# Fitting a helical minibinder to a DUF1440 protein

How do you grip a surface made mostly of hydrocarbon? This site on a DUF1440 domain-containing protein from a Chthoniobacterales bacterium is largely helical, with aliphatic and aromatic side chains interrupted by a few threonines and two positive charges. Nonpolar groups offer little of the directionality of hydrogen bonds, so a binder has to match their shape while accommodating their polar neighbours.

Target sequence: MNSEEIDSKAASIGVAQTFLIGLAGGVVATAVKTLCEIISPPRAPGVPSPLGNVIDAVAMLTTGHPLPEATKHWAEPVVHFLFGMGAGAVYALLVRKIPLVRWGYGVLFGIAFWLGAHEIILPLMNLSPTPAQMTLWEQGNEFVSHIFFGLSLEFARRFFVRKAA

Starting binder, 83 residues: SKKLFEDLQKSFKELIEALQVTAEKARVTIKALLEAEEEGSPEAAEKFLEAAKELFKAALESAEKLDGYIDAAVKLFKDLANN

A model of the two together, with the target as the first chain:
């Protein structure tokens, strides 16, 4: 099926099924991004990640104390996949009605997501360094990994839309 | 037009309210997860699973409101592009 056929079929499926497709796509895309980060780490060992900072912030808000280390080993991948699943759901719902969002086989969304999260929201919430404080390596690494994230979202969306009814 | 803008504002408000519910359910679920990890009891695990179910329901409601917001935004954009 070409892109227009996929978009036409996606428009015919309901919100709940689109949401589930997006969650599944988010799992796939997060796995790809995690693999990118393992192969080519964005930060030196011992440097706090934005993900770890989010977990610490949520732990303080919910319990008033930091997580035990054993819990952190599992919490980081869990939170990473939950954010990716959320992004995947948003992506699928947007593309269903606004095909421009899938431009470049998901690259446009990947770049927009990177910009919004890593260059704007996370620094503003004091959950990561500001763009001026980041190394060029970290910025470039995250930029490229989010391109792969966006590509993976669109690939997975096409796969699951084909499988739907 | 003014009607389409009002529809967009209403749908945005509904989306934000749904996202606030989802955030609260996520907070409850995270707390239940941490308690289950610390206690290790079947009762704590059941509490976590129930919270996770409620979180999933809230997330799906947020998806419904997001879809409505996207529809309103597309309608307004088409109206502005044609006028």
């Amino acid at each position: 099926m070409n892109s227009e056929e996929i978009d036409s079929k996606a428009a015919s499926i309901g919100v709940a099924q689109t949401f589930l497709i997006g969650l599944a796509g988010g799992v796939v895309a997060t796995a790809v991004k995690t693999l990118c980060e393992i192969i080519s780490p964005p930060r030196a060992p011992g440097v706090p990640s934005p993900l770890g900072n989010v977990i610490d912030a949520v732990a303080m808000l919910t319990t008033g104390h930091p997580l035990p280390e054993a819990t952190k080993h599992w919490a980081e991948p869990v939170v990473h996949f939950l954010f990716g699943m959320g992004a995947g759901a948003v992506y699928a719902l947007l593309v269903r009605k606004i095909p421009l969002v899938r431009w470049g086989y998901g690259v446009l969304f990947g770049i927009a997501f990177w910009l919004g999260a890593h260059e704007i929201i996370l620094p503003l919430m004091n959950l990561s360094p500001t763009p001026a404080q980041m190394t060029l390596w970290e910025q470039g690494n995250e930029f490229v990994s989010h391109i792969f994230f966006g590509l993976s979202l669109e690939f997975a969306r096409r796969f699951f839309v084909r499988k739907a009814a | 037009s003014k009607k389409l803008f009002e529809d967009l504002q209403k749908s945005f408000k509904e989306l934000i309210e749904a996202l606030q519910v989802t955030a609260e359910k996520a907070r409850v679920t995270i707390k239940a997860l941490l308690e289950a990890e610390e206690e290790g009891s079947p009762e704590a695990a059941e509490k976590f699973l129930e919270a996770a179910k409620e979180l999933f329901k809230a997330a799906l409601e947020s998806a419904e409101k997001l879809d409505g917001y996207i529809d309103a935004a597309v309608k307004l954009f088409k109206d502005l592009a044609n006028n």

All structures and changes in binding described here come from computer prediction, with nothing measured at the bench. In each round, a script applies replacements to the best design so far, called the reference. Replacements are always in the binder.

## Round 1: p.Leu60Tyr and p.Ile70Val

With tyrosine at 60 and valine at 70, predicted binding is much weaker. In the reference, these helix 2 positions cover separate patches: Leu60 lies against target Ala16 and Phe19, and Ile70 against target Leu93, Leu94, Lys97 and Ile98. The variant cannot be placed reliably. Tyrosine may crowd one patch while valine underfills the other.

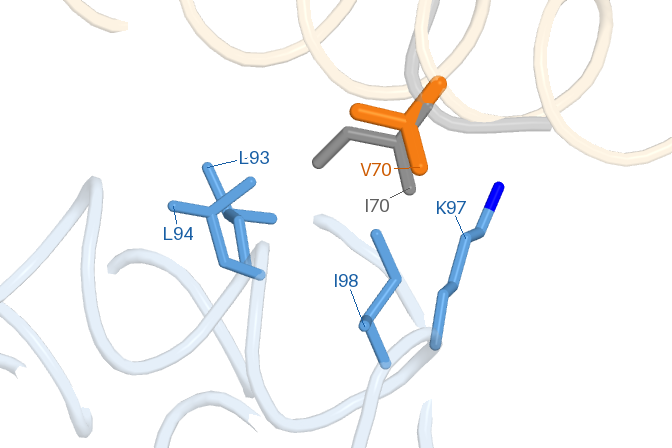
The p.Ile70Val replacement, with the old side chain gray, the new one orange, and target Leu93, Leu94, Lys97 and Ile98 blue. In every panel, a dashed line is a polar contact in that particular model; the text goes by what most predictions agree on, which may be fewer bonds.

## Round 2: p.Ala63Ser and p.Ile70His

Serine at 63 and histidine at 70 make a far poorer predicted binder. Ala63 normally touches target Phe19, and Ile70 occupies the patch around target Leu94. No convincing complex emerges, perhaps because both replacements press polar groups against hydrocarbon.

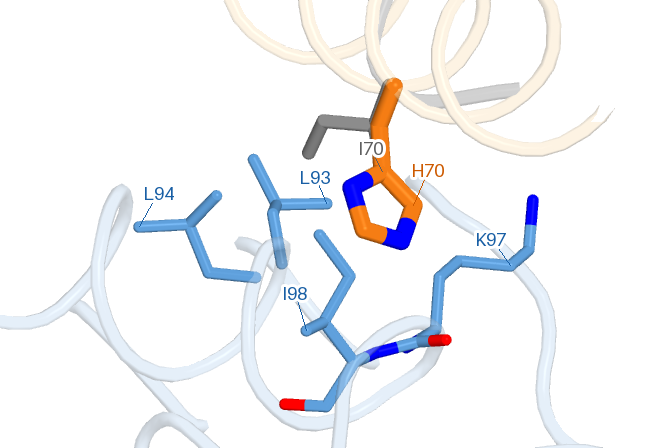
The p.Ile70His replacement, overlaid on the reference pose beside target Leu93, Leu94, Lys97 and Ile98.

## Round 3: p.Ile30Phe, p.Ala59Ile and p.Leu66Phe

Enlarging positions 30, 59 and 66 leaves predicted binding much weaker. Binder position 30 shifts from target Val58 to Thr62, position 59 leans more fully on target Phe19, and position 66 trades target Val90 for Leu94 while keeping Leu93. Elsewhere, binder Leu34 loses target Leu67 and binder Ile70 loses target Leu93, suggesting that the combined bulk disturbs the fit.

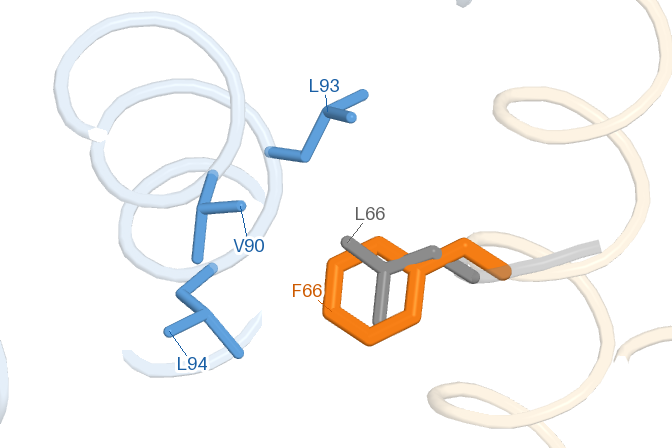
The p.Leu66Phe replacement with target Val90, Leu93 and Leu94.

## Round 4: p.Ala59Lys, p.Leu60Ile, p.Ala63Leu and p.Glu64Ser

These four helix 2 replacements yield a far poorer predicted binder. The original residues at 59, 60 and 63 gather around target Phe19, while Glu64 meets target Val15. Longer side chains at 59 and 63 might leave the ring too little room, although the variant's placement is too uncertain to tell.

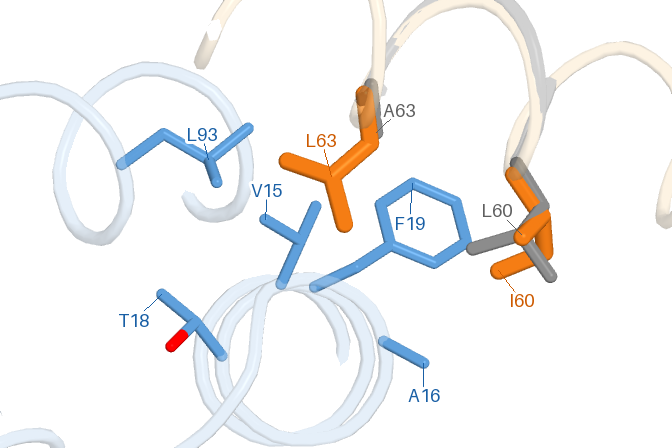
The p.Ala63Leu and p.Leu60Ile replacements, overlaid on the reference pose near target Val15, Ala16 and Phe19.

## Round 5: p.Leu33Ala and p.Leu66Phe

Pairing alanine at 33 with phenylalanine at 66 makes predicted binding stronger, and both enter the reference. Leu66 reaches target Val90 and Leu93, whereas Phe66 keeps both and adds Leu94. Binder Glu37 also gains contact with target Thr71. Position 33 has no consistent target contact before or after.

The broader ring plausibly covers this nonpolar patch better. Yet it also appears in round 3, so its surroundings seem to matter, and its contribution cannot be separated from that of Ala33.

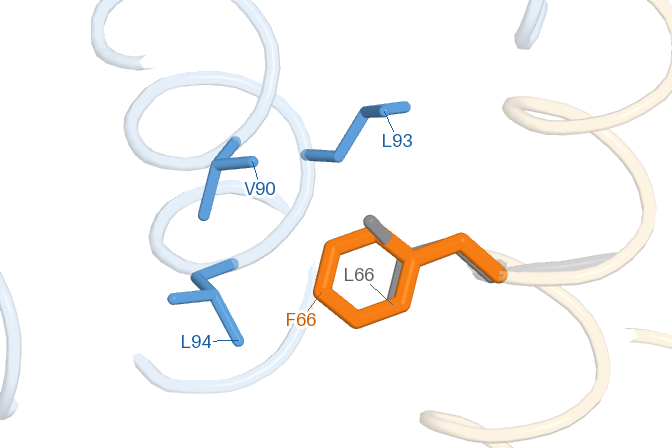
The p.Leu66Phe replacement beside target Val90, Leu93 and Leu94.

## Round 6: p.Leu34Met, p.Glu37Asp and p.Glu64Asp

Predicted binding is weaker with methionine at 34 and aspartates at 37 and 64. Met34 keeps leucine's contact with target Leu67 and adds target Ala59 and Thr63. However, Asp37 only grazes target Thr71, losing glutamate's hydrogen bond, and Asp64 nearly lets go of target Val15. Aspartate has the same charge but is one carbon shorter, so lost reach is a plausible cost.

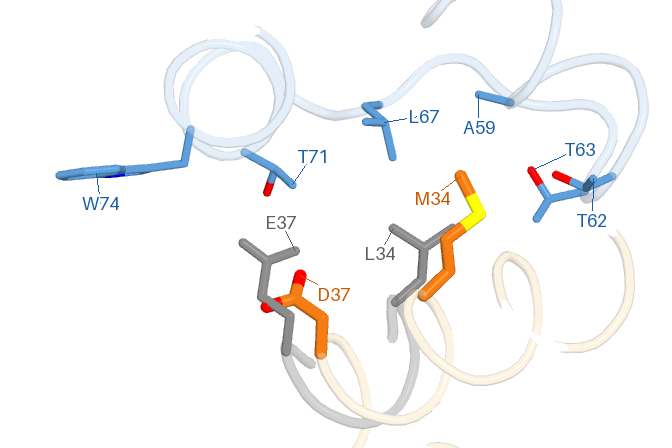
The p.Leu34Met and p.Glu37Asp replacements among target Ala59, Thr63, Leu67 and Thr71.

## Round 7: p.Glu37Tyr, p.Asp67Glu and p.Ile70Met

The variant carrying Tyr37, Glu67 and Met70 is a much poorer predicted binder. In the reference, Asp67 touches target Val15 and forms salt bridges with target Arg96 and Lys97. A longer acid could misalign those pairs, while the other replacements may upset the hydrogen bond to target Thr71 and the packing near target Leu94. There is no dependable complex to distinguish these possibilities.

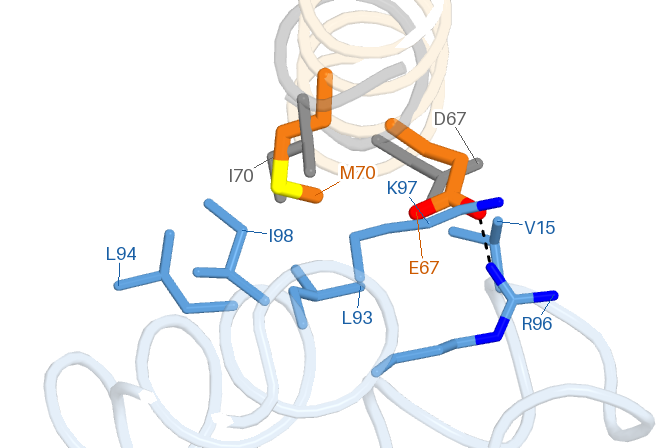
The p.Asp67Glu and p.Ile70Met replacements with target Val15, Leu94, Arg96 and Lys97.

## Round 8: p.Leu34Phe and p.Asp67Gly

Phenylalanine at 34 and glycine at 67 leave predicted binding far weaker. The ring replaces a leucine resting on target Leu67, while glycine removes the carboxylate that pairs with target Arg96 and Lys97 and may also loosen helix 2. Where the variant would sit is unclear.

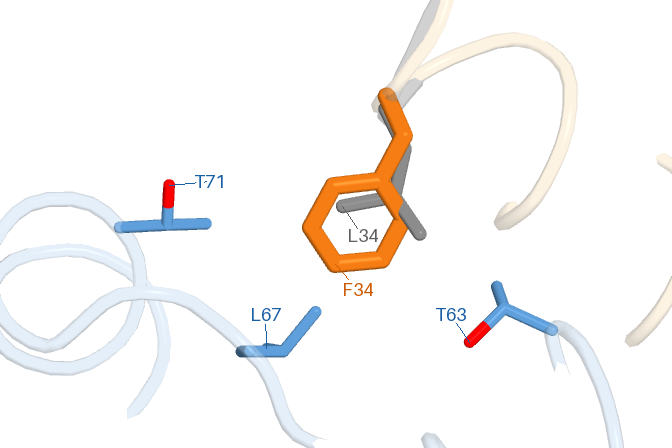
The p.Leu34Phe replacement, superimposed on the reference pose with target Thr63, Leu67 and Thr71.

## Round 9: p.Leu34Phe, p.Leu60Lys, p.Ile70Leu and p.Asp71Tyr

Together, these four replacements give a much poorer predicted binder. Lys60 brings charge to where leucine covers target Ala16 and Phe19, and Tyr71 cannot reproduce aspartate's salt bridge to target Lys97. Either could hurt, as could the reshaping at 34 and 70, but the new contacts are unresolved.

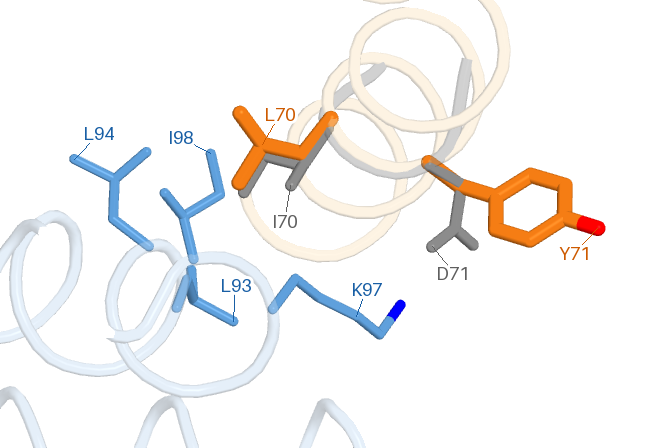
The p.Ile70Leu and p.Asp71Tyr replacements, overlaid on the reference pose by target Leu93, Leu94, Lys97 and Ile98.

## Round 10: p.Phe56Asp, p.Glu64Val and p.Phe66Tyr

Predicted binding becomes far weaker with Asp56, Val64 and Tyr66. Phe56 ordinarily covers target Phe19 and Leu20, an unwelcoming place for a charge. Valine alters the contact with target Val15, and tyrosine adds a hydroxyl near target Val90, Leu93 and Leu94. With no reliable arrangement to inspect, the cost of burying polar groups is only a likely explanation.

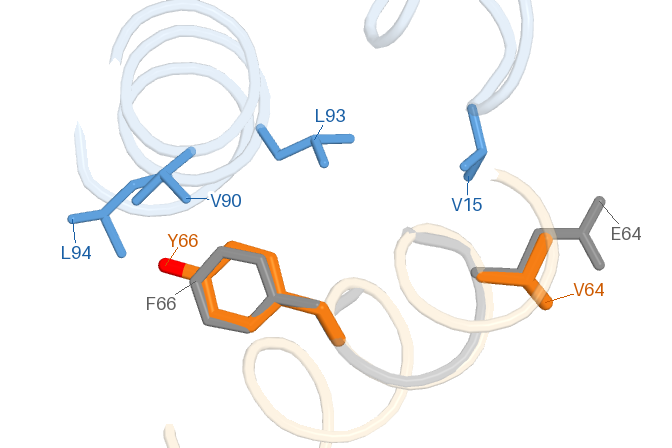
The p.Phe66Tyr and p.Glu64Val replacements with target Val15, Val90, Leu93 and Leu94.

## Round 11: p.Thr22Leu, p.Ala36Phe and p.Lys53Ser

Introducing Leu22, Phe36 and Ser53 produces a better predicted binder, which becomes the reference. None of these positions consistently touches the target before or after, so contacts do not explain the gain. Leucine favors helices more than threonine does, making an effect on the binder's own fold conceivable.

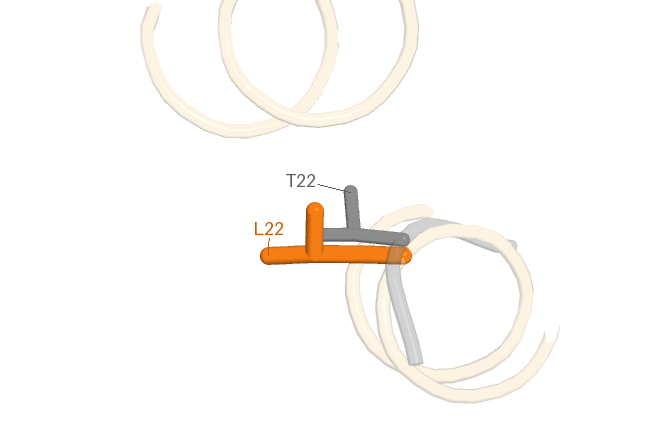
The p.Thr22Leu replacement, with no target residue near enough to draw.

## Round 12: p.Ile30Thr, p.Lys31Arg and p.Phe56Lys

With Thr30, Arg31 and Lys56, predicted binding is much weaker. In the current reference, Ile30 and Lys31 both lean on target Thr62, and Phe56 covers target Phe19 and Leu20. The variant finds no well-defined placement. As in round 10, charge at 56 may suit that oily patch badly, though neither round tests it alone.

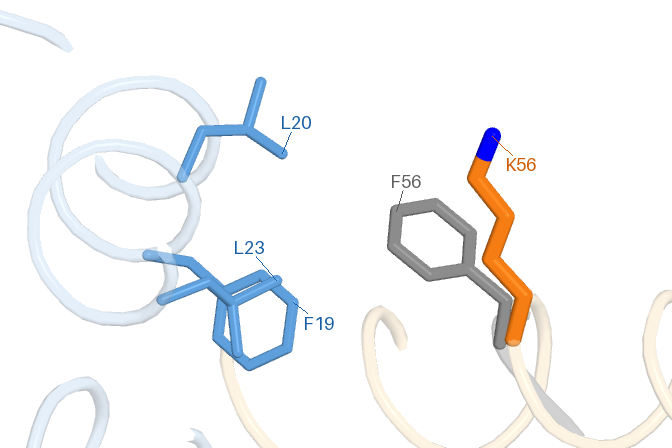
The p.Phe56Lys replacement beside target Phe19, Leu20 and Leu23.

## Round 13: p.Lys31Val, p.Leu34Phe and p.Glu37Lys

The combination of Val31, Phe34 and Lys37 is a poorer predicted binder. Phe34 retains target Leu67 and adds Thr63, but Val31 largely withdraws from target Thr62. The reference's Glu37 now lies against target Thr71 and Trp74 and hydrogen bonds to both, whereas Lys37 merely brushes Thr71. Charged lysine cannot accept hydrogen bonds, which may contribute.

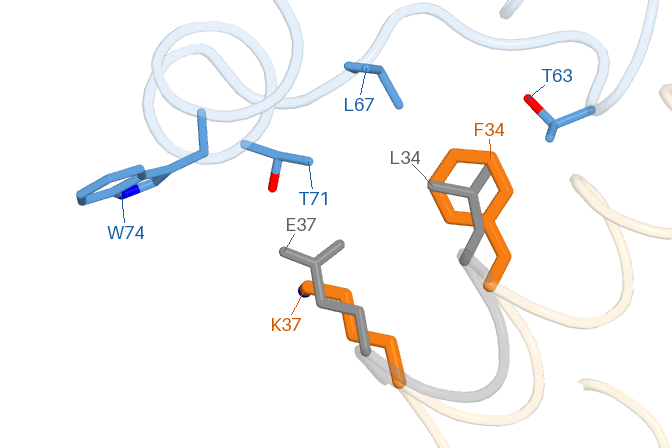
The p.Leu34Phe and p.Glu37Lys replacements with target Thr63, Leu67, Thr71 and Trp74.

## Round 14: p.Arg27Gly, p.Ile30Arg, p.Glu37Met and p.Glu64Gln

Much weaker predicted binding follows these four replacements. Arg27 and Glu64 only skim target Thr62 and Val15, respectively, while Ile30 sits against target Thr62. Glycine may destabilize helix 1, arginine adds charge at 30, and methionine lacks the oxygens that bond to target Thr71 and Trp74. The modelled complex is too uncertain to apportion blame.

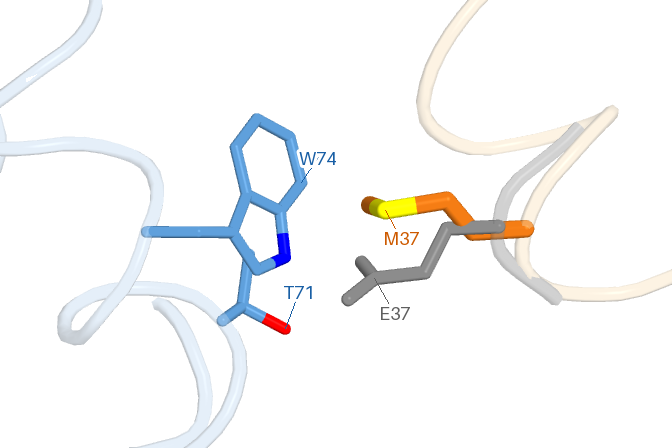
The p.Glu37Met replacement, superimposed on the reference pose near target Thr71 and Trp74.

## Round 15: p.Ala45Phe and p.Ile70Leu

Predicted binding is essentially unchanged with Phe45 and Leu70, so the reference stays. Neither residue at 45 makes lasting target contact. Leu70 keeps target Leu94 and Lys97 but gives up Leu93 and Ile98, suggesting some tolerance for a hydrocarbon of equal size.

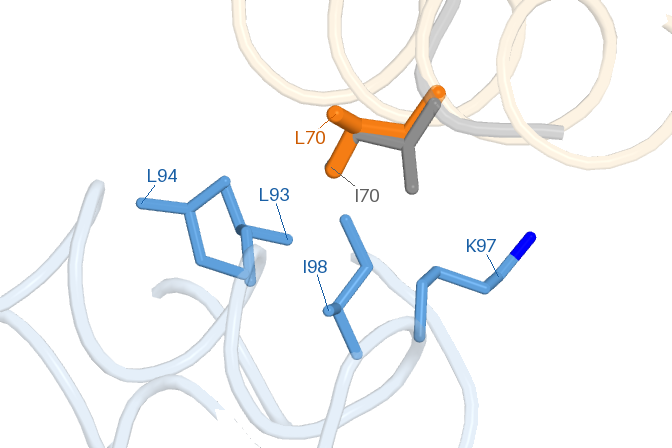
The p.Ile70Leu replacement among target Leu93, Leu94, Lys97 and Ile98.

## Round 16: p.Leu19Gly, p.Arg27Lys, p.Ala45Phe and p.Phe48Leu

Gly19, Lys27, Phe45 and Leu48 together make predicted binding stronger, and all are kept. Lys27 settles against target Thr62, which arginine only skims. The other positions have no persistent target contact before or after. The closer fit may help, but indirect effects of the other three cannot be excluded.

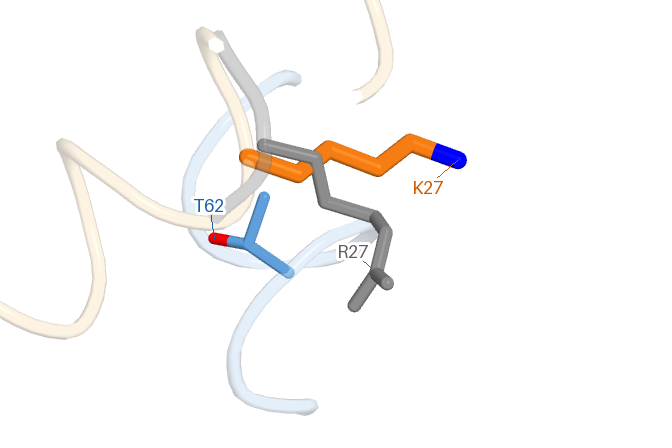
The p.Arg27Lys replacement next to target Thr62.

## What this target wants from a binder

The best design combines the replacements from rounds 5, 11 and 16. It is a far better predicted binder than the starting design, with a confidently modelled interface.

Final sequence: SKKLFEDLQKSFKELIEAGQVLAEKAKVTIKAALEFEEEGSPEAFEKLLEAASELFKAALESAEKFDGYIDAAVKLFKDLANN

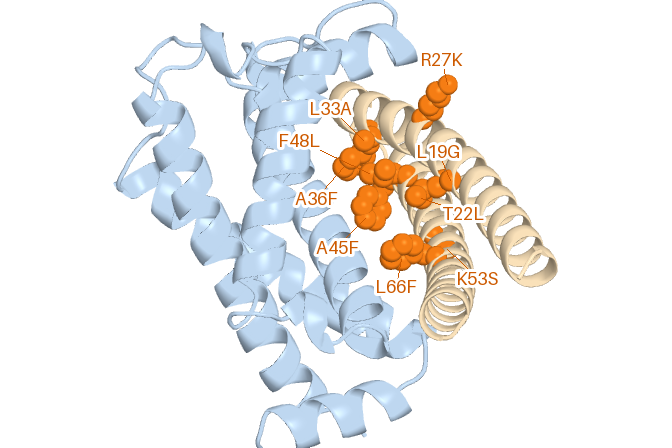
The whole final complex, with the target pale blue, the binder pale orange and side chains that differ from the start as orange spheres.

The predictions favor a nonpolar face on binder helix 2. Aromatic Phe56, aliphatic Leu60 and small Ala63 surround target Phe19. Phe66 spans target Val90, Leu93 and Leu94, while Ile70 and Val74 extend the coverage to target Ile98. Leucine also appears tolerable at 70.

Alongside that face, they favor acids of suitable reach: binder Asp67 for target Arg96 and Lys97, Asp71 for target Lys97, and Glu64 lying against target Val15. On helix 1, Glu37 hydrogen bonds to target Thr71 and Trp74, Leu34 covers target Leu67, and Lys27 meets target Thr62.

The predictions disfavor combinations that put polar groups on the nonpolar face, crowd target Phe19, or resize or remove those acids. Positions outside the interface deserve attention too, since seven of the nine retained replacements make no consistent target contact. Every round changes several residues, so each single-position preference remains an inference.